The target is the bacterial ribonuclease VapC.

Target sequence: MIGLDTNVLVRYLTQDDAKQAAAAARLVESLTSAEPGFVSHVVLVESAWVLESCYEADAARIATVVETLLRSESIRVERAEVVWRALRRFRDGKGDFSDVLVTELAAEAGCVAVYTFDRGAVKRSGMTLLA

Starting antibody Fv, numbered sequentially along each chain: VH: QVQLQQSGPGLVKPSGTLSLTCAVSGASTTRAHKLSWVRQSPGRGLEWIGGIVNNLLIQYSPSLKSRVTMSVDQPKNQFSLHLTSVTAADTAVYYCARWEINGAYWGQGTLVTVSS VL: DIQLTQSPSSLSVSVGDRVTITCRASQAIKENLAWYQQKPGKAPKLLLYAADSLESGVPSRFSGSGSGTDFTLTISSLQPEDFATYYCQHQGSRSFFGGGTKVEIK

The two are predicted to dock like this:
């Protein structure tokens, strides 16, 4: 099992660099269920932010990318059950994916609240405003 | 071998919607690719309209973004272009394309004329 | 967004001539540049990708060089079938084209 970092995944998803996208594609296409690629929560969050910030991906596109990774037989997503719950909540709200995943991870750890300065995150992701 | 076949009307009335479809055959289902639409007005150069990367990420030319929609129908191996509120300036030959790591494949081109 | 400026806009040349076409990017794009040939009534044909990589089936008289902002397409000895319009393209997320260079018979 091999780890995929954010740069490799983003080059594959965007194909905006001829040589690096070719190398990323060869790697991703070589993965199997017996020798899968690993995608951590850090990589998911960074990728979502990069796609939104640099490539104008909307929430629907971010959700589709995450679901595609979760459903791939050749990709292992870190604690996929947490990511599936985050994906469901992300599709129901209009917040960013990272805030929703932070909240789901905190809930699994037994946290009673997640504090934020972001008023939007309070309503969309179930966080608590720190004023 | 990869082949792209375009379909759609060649005449559109002003203020109407230009709609084209591109059918892809012979392509690997797992190979990384971009699907694009490109147009060329008479006597002018090539203009990139937009693209879809690996059936996931969509980007449009900023000059057309407010009027353009692209989509992919994976089961049918087809992708489509819709351009709304057309004017005579949108008269062009429209090409679909599939760009892979090891190749570039283009449709035959469709002349779309915007005229009353 | 990246703008590509080709020069010259046209060339009048003879069979056997060495032809040089330039493409300048508004920002550094590494080697992420493709070259296309287009003949009237035909779809564009890919010649080179990644600045200097020759596409399969393209004659070796075509070559490319450059990195960053300045790129060159060279035809070492022009053949009758090479009279066409040539376009550079940024191989980025938005795949904009240069304005084209028409190569015509003198």
């Amino acid at each position: 099992m091999i780890g995929l970092d954010t740069n490799v995944l983003v080059r594959y998803l965007t194909q905006d660099d001829a040589k690096q996208a070719a190398a990323a594609a060869r790697l991703v296409e070589s993965l199997t269920s017996a020798e899968p690629g690993f995608v951590s929560h850090v990589v998911l969050v960074e990728s979502a932010w990069v796609l939104e910030s640099c490539y104008e991906a909307d929430a629907a596109r971010i959700a589709t990318v995450v679901e595609t990774l979760l459903r791939s037989e050749s990709i292992r997503v870190e604690r996929a059950e947490v990511v599936w719950r985050a994906l469901r909540r992300f599709r129901d709200g209009k917040g960013d994916f990272s805030d929703v995943l932070v909240t789901e991870l905190a809930a699994e750890a037994g946290c009673v609240a997640v504090y934020t300065f972001d008023r939007g995150a309070v309503k969309r992701s179930g966080m608590t405003l720190l004023a | 071998q990869v082949q792209l076949q375009q379909s759609g009307p060649g005449l559109v009335k002003p203020s109407g919607t230009l709609s084209l479809t591109c059918a892809v055959s012979g392509a690997s289902t797992t190979r990384a690719h971009k699907l694009s639409w490109v147009r060329q007005s008479p006597g002018r150069g090539l203009e990139w309209i937009g693209g879809i990367v690996n059936n996931l990420l969509i980007q449009y030319s900023p000059s057309l973004k407010s009027r353009v929609t692209m989509s992919v129908d994976q089961p049918k191996n087809q992708f489509s272009l819709h351009l709304t509120s057309v004017t005579a300036a949108d008269t062009a030959v429209y090409y679909c394309a599939r760009w892979e790591i090891n190749g570039a494949y283009w449709g035959q081109g469709t002349l779309v004329t915007v005229s009353s | 967004d990246i703008q590509l400026t080709q020069s010259p806009s046209s060339l009048s040349v003879s069979v056997g001539d060495r032809v040089t076409i330039t493409c300048r990017a508004s920002q550094a794009i590494k080697e992420n540049l493709a070259w296309y040939q287009q003949k009237p009534g035909k779809a564009p044909k890919l010649l080179l990708y990644a600045a200097d990589s020759l596409e399969s089936g393209v004659p070796s008289r075509f070559s490319g060089s450059g990195s960053g902002t300045d790129f060159t397409l060279t035809i070492s000895s022009l053949q009758p079938e090479d009279f066409a319009t040539y376009y550079c393209q940024h191989q980025g997320s938005r795949s904009f084209f240069g304005g084209g260079t028409k190569v015509e018979i003198k």

All structures and binding effects described here are computed, not measured.

What does heavy-chain p.Lys34Tyr do to the starting design?

Prediction: The predicted effect is strongly negative. Lys34, in CDR-H1, rests against target Gln15 and hydrogen-bonds to its backbone, whereas tyrosine only grazes it. Light-chain Ser93 gains a backbone hydrogen bond to target Asp16, apparently without compensating. The rigid ring may fit poorly where a flexible side chain lay. The starting design remains the current lead.

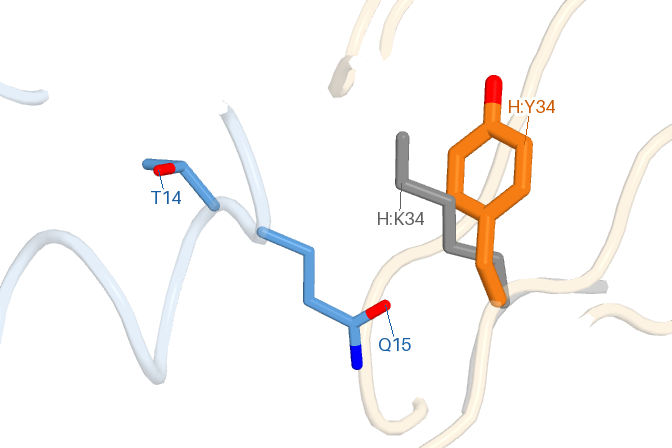
Heavy-chain p.Lys34Tyr beside target Thr14 and Gln15, with the old side chain gray, the new one orange and target residues blue. Here and below, any dashes link polar atoms that lie close in one sampled model; the text follows the consensus of the predictions, so the two can differ.

What happens with heavy-chain p.Thr30Asn/light-chain p.Ser93Lys?

Prediction: This variant is predicted to bind more tightly. In CDR-L3, Lys93 keeps serine's contact with target Tyr55 and, with its longer reach, adds a hydrogen bond to the backbone of target Cys54. In CDR-H1, Thr30 brushes target Glu29, and Asn30 brushes Tyr12 as well. Packing against target Leu13 passes from heavy-chain Val53 to Leu57. Neither substitution can be credited alone, and both enter the current lead.

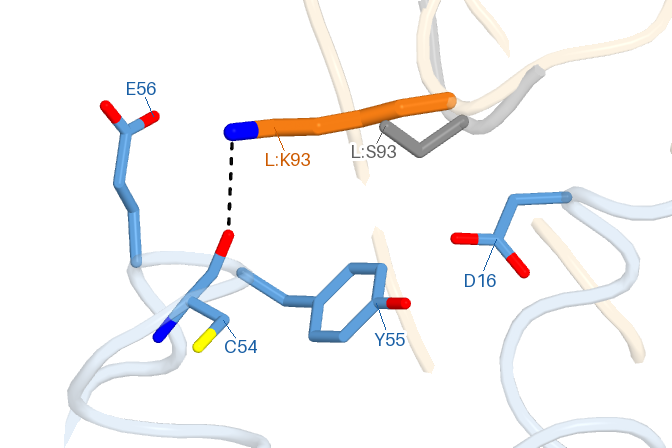
Light-chain p.Ser93Lys with target Asp16, Cys54, Tyr55 and Glu56.

How does heavy-chain p.Lys34Thr fare?

Prediction: The predicted effect is neutral. Threonine hardly reaches target Gln15 and loses lysine's hydrogen bond. Heavy-chain His33 and Asn54 also lose their bonds to Gln15, and heavy-chain Ile101 leaves target Ala21. These contacts seem dispensable, which suggests that tyrosine's problem here is its bulk. The current lead keeps Lys34.

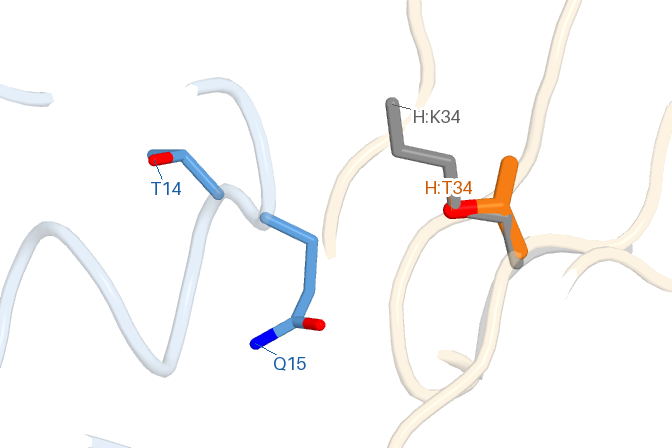
Heavy-chain p.Lys34Thr with target Thr14 and Gln15.

What is the effect of light-chain p.Gly92Tyr?

Prediction: It is predicted to destabilize the complex. Gly92 in CDR-L3 lightly touches target Gln15 and Asp16, while tyrosine only skims Asp16. Heavy-chain His33 and Asn54 lose their bonds to target Gln15, and heavy-chain Leu57 loses target Leu13. The ring adds no firm contact and may disturb a loop suited to glycine's small size. Gly92 stays.

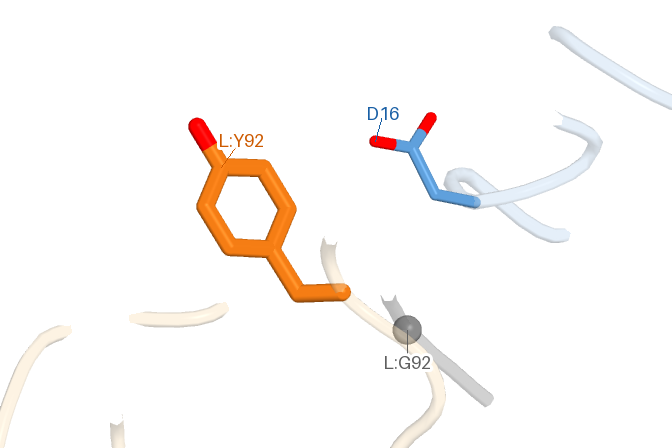
Light-chain p.Gly92Tyr with target Asp16.

What about heavy-chain p.Val53Phe?

Prediction: The variant is predicted to bind more weakly. Val53 in CDR-H2 nestles against target Thr14 and Gln15, but phenylalanine retains only Thr14. A compact side chain probably matches this surface better than a broad ring, and valine is retained.

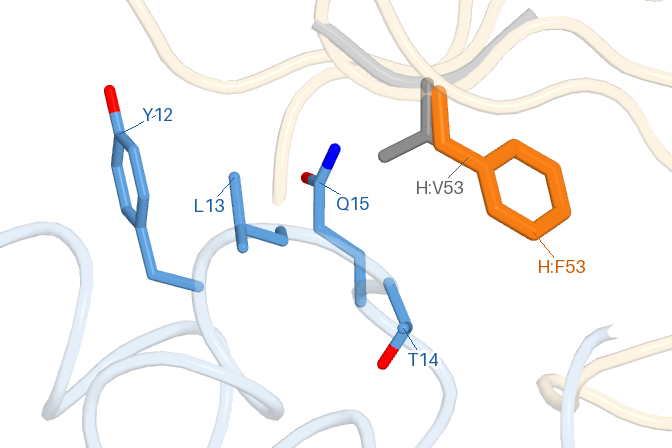
Heavy-chain p.Val53Phe with target Tyr12, Leu13, Thr14 and Gln15.

What follows from heavy-chain p.Leu56Pro?

Prediction: The predicted effect is large and negative. Leu56 in CDR-H2 lies against target Thr64 and Thr68, and its backbone hydrogen-bonds to target Arg61. Proline contacts target Thr64 and Val65, the hydrogen bond disappears, and the antibody shifts on the target. Proline's constrained backbone may reshape the loop where it meets this helix. The current lead is unchanged.

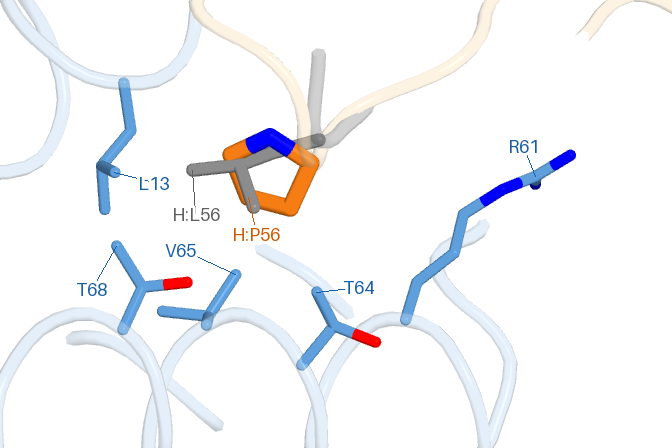
Heavy-chain p.Leu56Pro with target Leu13, Arg61, Thr64, Val65 and Thr68.

How does the complex respond to heavy-chain p.Asn30Ala?

Prediction: The substitution is predicted to destabilize it greatly. Asn30 in CDR-H1 makes only glancing contact with target Tyr12 and Glu29, and alanine makes none that persists. Nearby, heavy-chain Ala32 loses its backbone hydrogen bond to target Glu29. Heavy-chain His33 and Asn54 lose their bonds to target Gln15, with His33 instead leaning on Gln15 and bonding to Glu29. The direct contacts cannot explain so large an effect, but a polar residue here may help position the loop. Asn30 is kept.

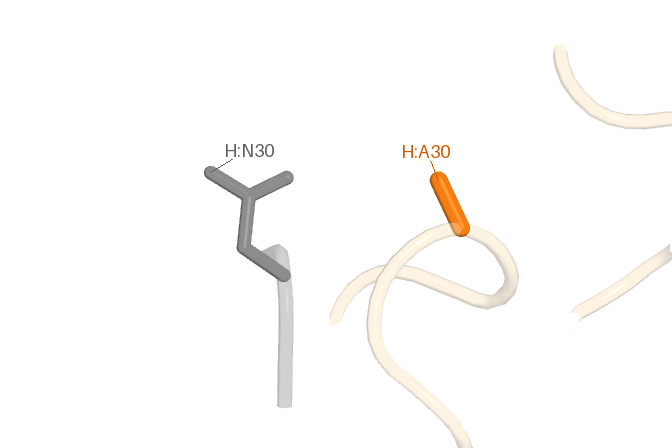
Heavy-chain p.Asn30Ala, with the old binder laid onto the new pose and no target residue close enough to draw.

What does heavy-chain p.Leu56Ile/light-chain p.Asn32Asp do?

Prediction: This variant is predicted to bind much more weakly. Ile56 preserves leucine's contacts with target Arg61, Thr64 and Thr68, and adds Val65. In CDR-L1, Asp32 still touches target Asp17 and bonds to the backbone of target Ala18, but now places one negative charge beside another. Elsewhere, heavy-chain Asn54 gains packing with target Tyr12, and heavy-chain Ile101 loses target Ala21. Repulsion from Asp17 is a plausible cause, though the substitutions are not tested separately. Neither is carried forward.

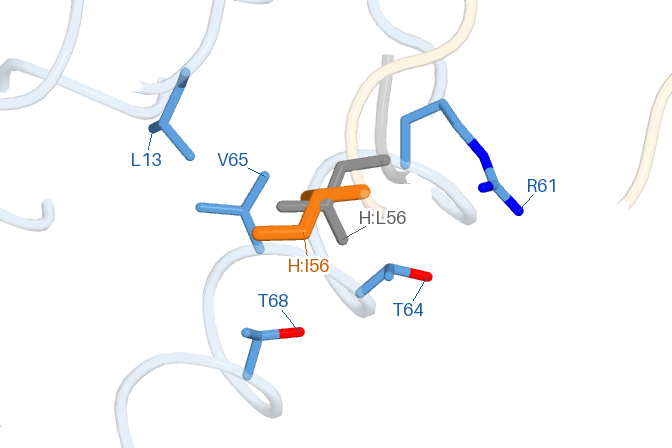
Heavy-chain p.Leu56Ile with target Leu13, Arg61, Thr64, Val65 and Thr68.

What comes of heavy-chain p.Leu57Met?

Prediction: The predicted effect is positive. Leu57 in CDR-H2 contacts target Leu13 and Thr14. Methionine gives up Thr14 but keeps Leu13 and reaches target Leu51, Ala57 and Arg61. Its long, unbranched side chain probably settles further into this largely nonpolar patch. Heavy-chain Val53 also regains target Leu13, and heavy-chain Asn54 comes to rest against target Tyr12. Met57 joins the current lead.

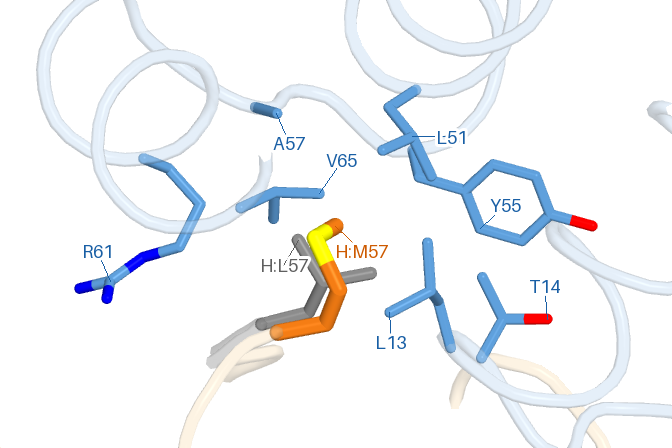
Heavy-chain p.Leu57Met with target Leu13, Thr14, Leu51, Tyr55, Ala57, Arg61 and Val65.

How does heavy-chain p.Val53Leu/p.Asn54His compare with the current lead?

Prediction: It is predicted to bind far more weakly. In the current lead, Val53 covers target Leu13, Thr14 and Gln15, while Asn54 touches target Tyr12 and hydrogen-bonds to its backbone and to Gln15. The variant cannot be placed reliably on the target, so its contacts are unknown. Two larger neighbours may crowd this part of CDR-H2. Both are set aside.

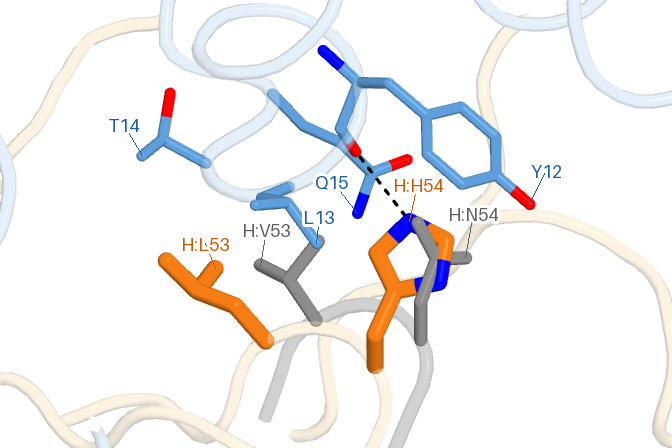
Heavy-chain p.Val53Leu/p.Asn54His with target Tyr12, Leu13, Thr14 and Gln15.

What happens with light-chain p.Asn32Thr/p.Gln91Glu?

Prediction: The pair is predicted to destabilize the complex severely. Thr32 keeps the contact with target Asp17 and the bond to the backbone of target Ala18, and adds packing with Ala18, but loses asparagine's hydrogen bond to Asp17. In CDR-L3, Gln91 rests on Ala18, whereas glutamate merely brushes target Gln15 and Asp16. Both the lost bond and a new negative charge near the two aspartates may contribute. Neither substitution is adopted.

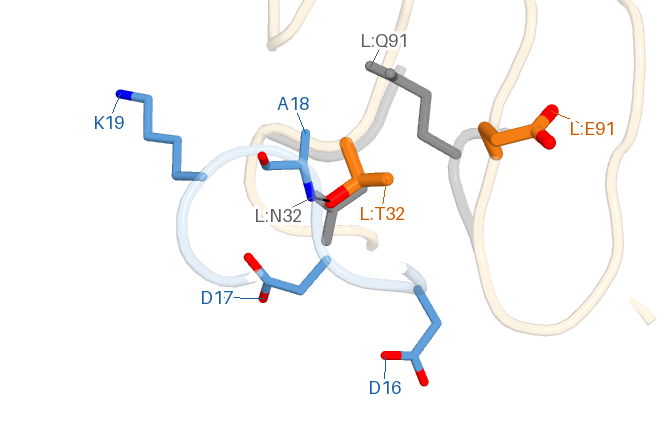
Light-chain p.Asn32Thr/p.Gln91Glu with target Asp16, Asp17, Ala18 and Lys19.

What is the effect of light-chain p.Arg94Ser?

Prediction: Predicted binding is about the same. Arg94 in CDR-L3 forms a salt bridge with target Glu56, while serine has no lasting target contact. Heavy-chain Asn54 also loses its bond to target Gln15. The bridge may matter little because heavy-chain Lys65 pairs with Glu56 too. The current lead retains Arg94.

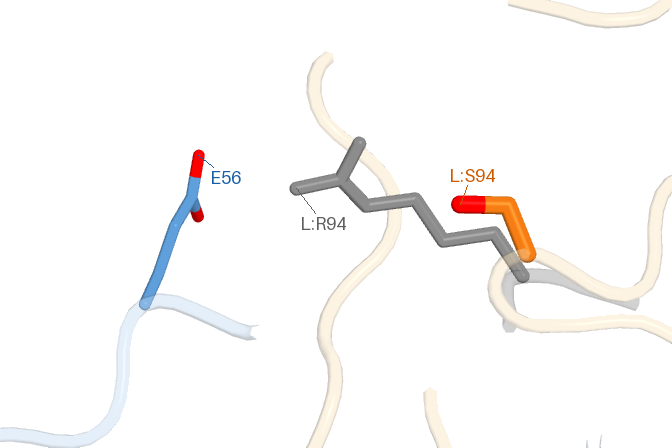
Light-chain p.Arg94Ser with target Glu56.

What about heavy-chain p.His33Gln/light-chain p.Glu31Asp?

Prediction: The predicted effect is negative. In CDR-H1, Gln33 keeps histidine's backbone hydrogen bond to target Gln15. In CDR-L1, Asp31 stays against target Lys19, gains a salt bridge with it, and avoids glutamate's close approach to the like-charged target Asp17. These contacts look favorable and do not explain the result. The current lead stands.

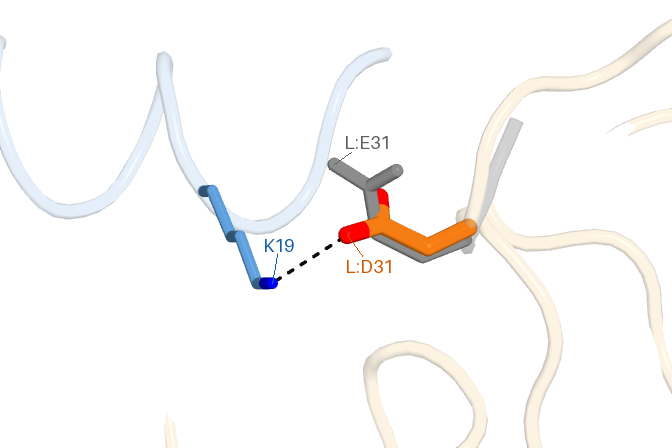
Light-chain p.Glu31Asp with target Lys19.

How does heavy-chain p.Lys34Ser/p.Val53Ile fare?

Prediction: The variant is predicted to bind more weakly. Serine trades lysine's hydrogen bond and packing with target Gln15 for a faint touch. Ile53 holds target Thr14 and Gln15 but loses Leu13. Heavy-chain Met57 also loses target Ala57, and heavy-chain Ile101 loses target Ala21. Since threonine is tolerated at position 34, extra bulk at 53 is the likelier cause, although this variant cannot separate them. Neither is kept.

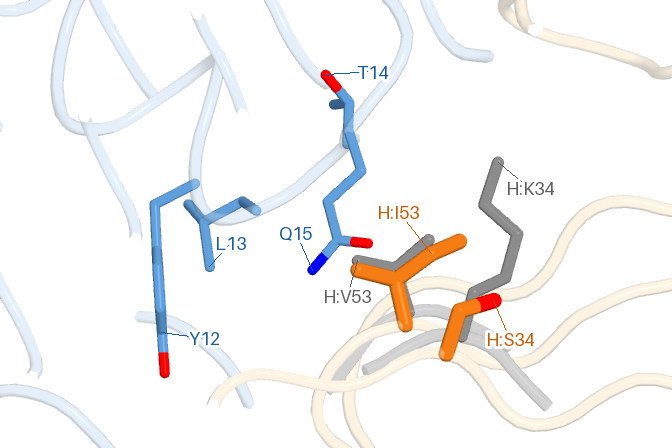
Heavy-chain p.Lys34Ser/p.Val53Ile with target Tyr12, Leu13, Thr14 and Gln15.

Which design comes out best?

Prediction: The best carries heavy-chain p.Thr30Asn/p.Leu57Met and light-chain p.Ser93Lys. It is predicted to bind more tightly than the starting design, and its interface is modelled with confidence.

Final sequence: VH: QVQLQQSGPGLVKPSGTLSLTCAVSGASTNRAHKLSWVRQSPGRGLEWIGGIVNNLMIQYSPSLKSRVTMSVDQPKNQFSLHLTSVTAADTAVYYCARWEINGAYWGQGTLVTVSS VL: DIQLTQSPSSLSVSVGDRVTITCRASQAIKENLAWYQQKPGKAPKLLLYAADSLESGVPSRFSGSGSGTDFTLTISSLQPEDFATYYCQHQGKRSFFGGGTKVEIK

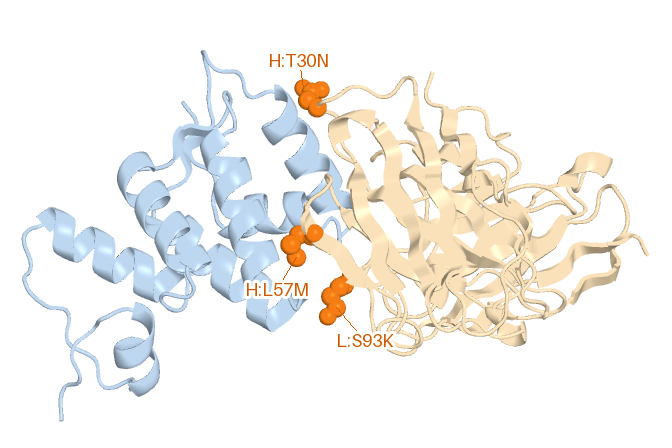
The whole final complex, with the target pale blue, the binder pale orange and side chains that differ from the start as orange spheres.

What does this target want from a binder?

The predictions favor a closely fitted CDR-H2 against target Tyr12 to Gln15 and the helix bearing Arg61. On the heavy chain, that means compact Val53, hydrogen-bonding Asn54, Leu56 with its backbone bond to Arg61, and flexible, nonpolar Met57 reaching toward target Leu51. They also favor polar asparagine over alanine at heavy-chain position 30, despite its slight contact.

On the light chain, they favor the neutral amides Asn32 and Gln91 near target Asp17 and Ala18, and a small Gly92. Lys93 reaches the backbone of target Cys54, though its predicted benefit is seen only together with heavy-chain Asn30. Heavy-chain position 34 tolerates threonine, and light-chain position 94 tolerates serine.

The predictions disfavor the aromatic rings tried at heavy-chain positions 34 and 53 and light-chain position 92, and proline at heavy-chain position 56. Paired substitutions also suggest, less certainly, avoiding larger aliphatic residues at heavy-chain position 53 and new negative charges near target Asp16 and Asp17.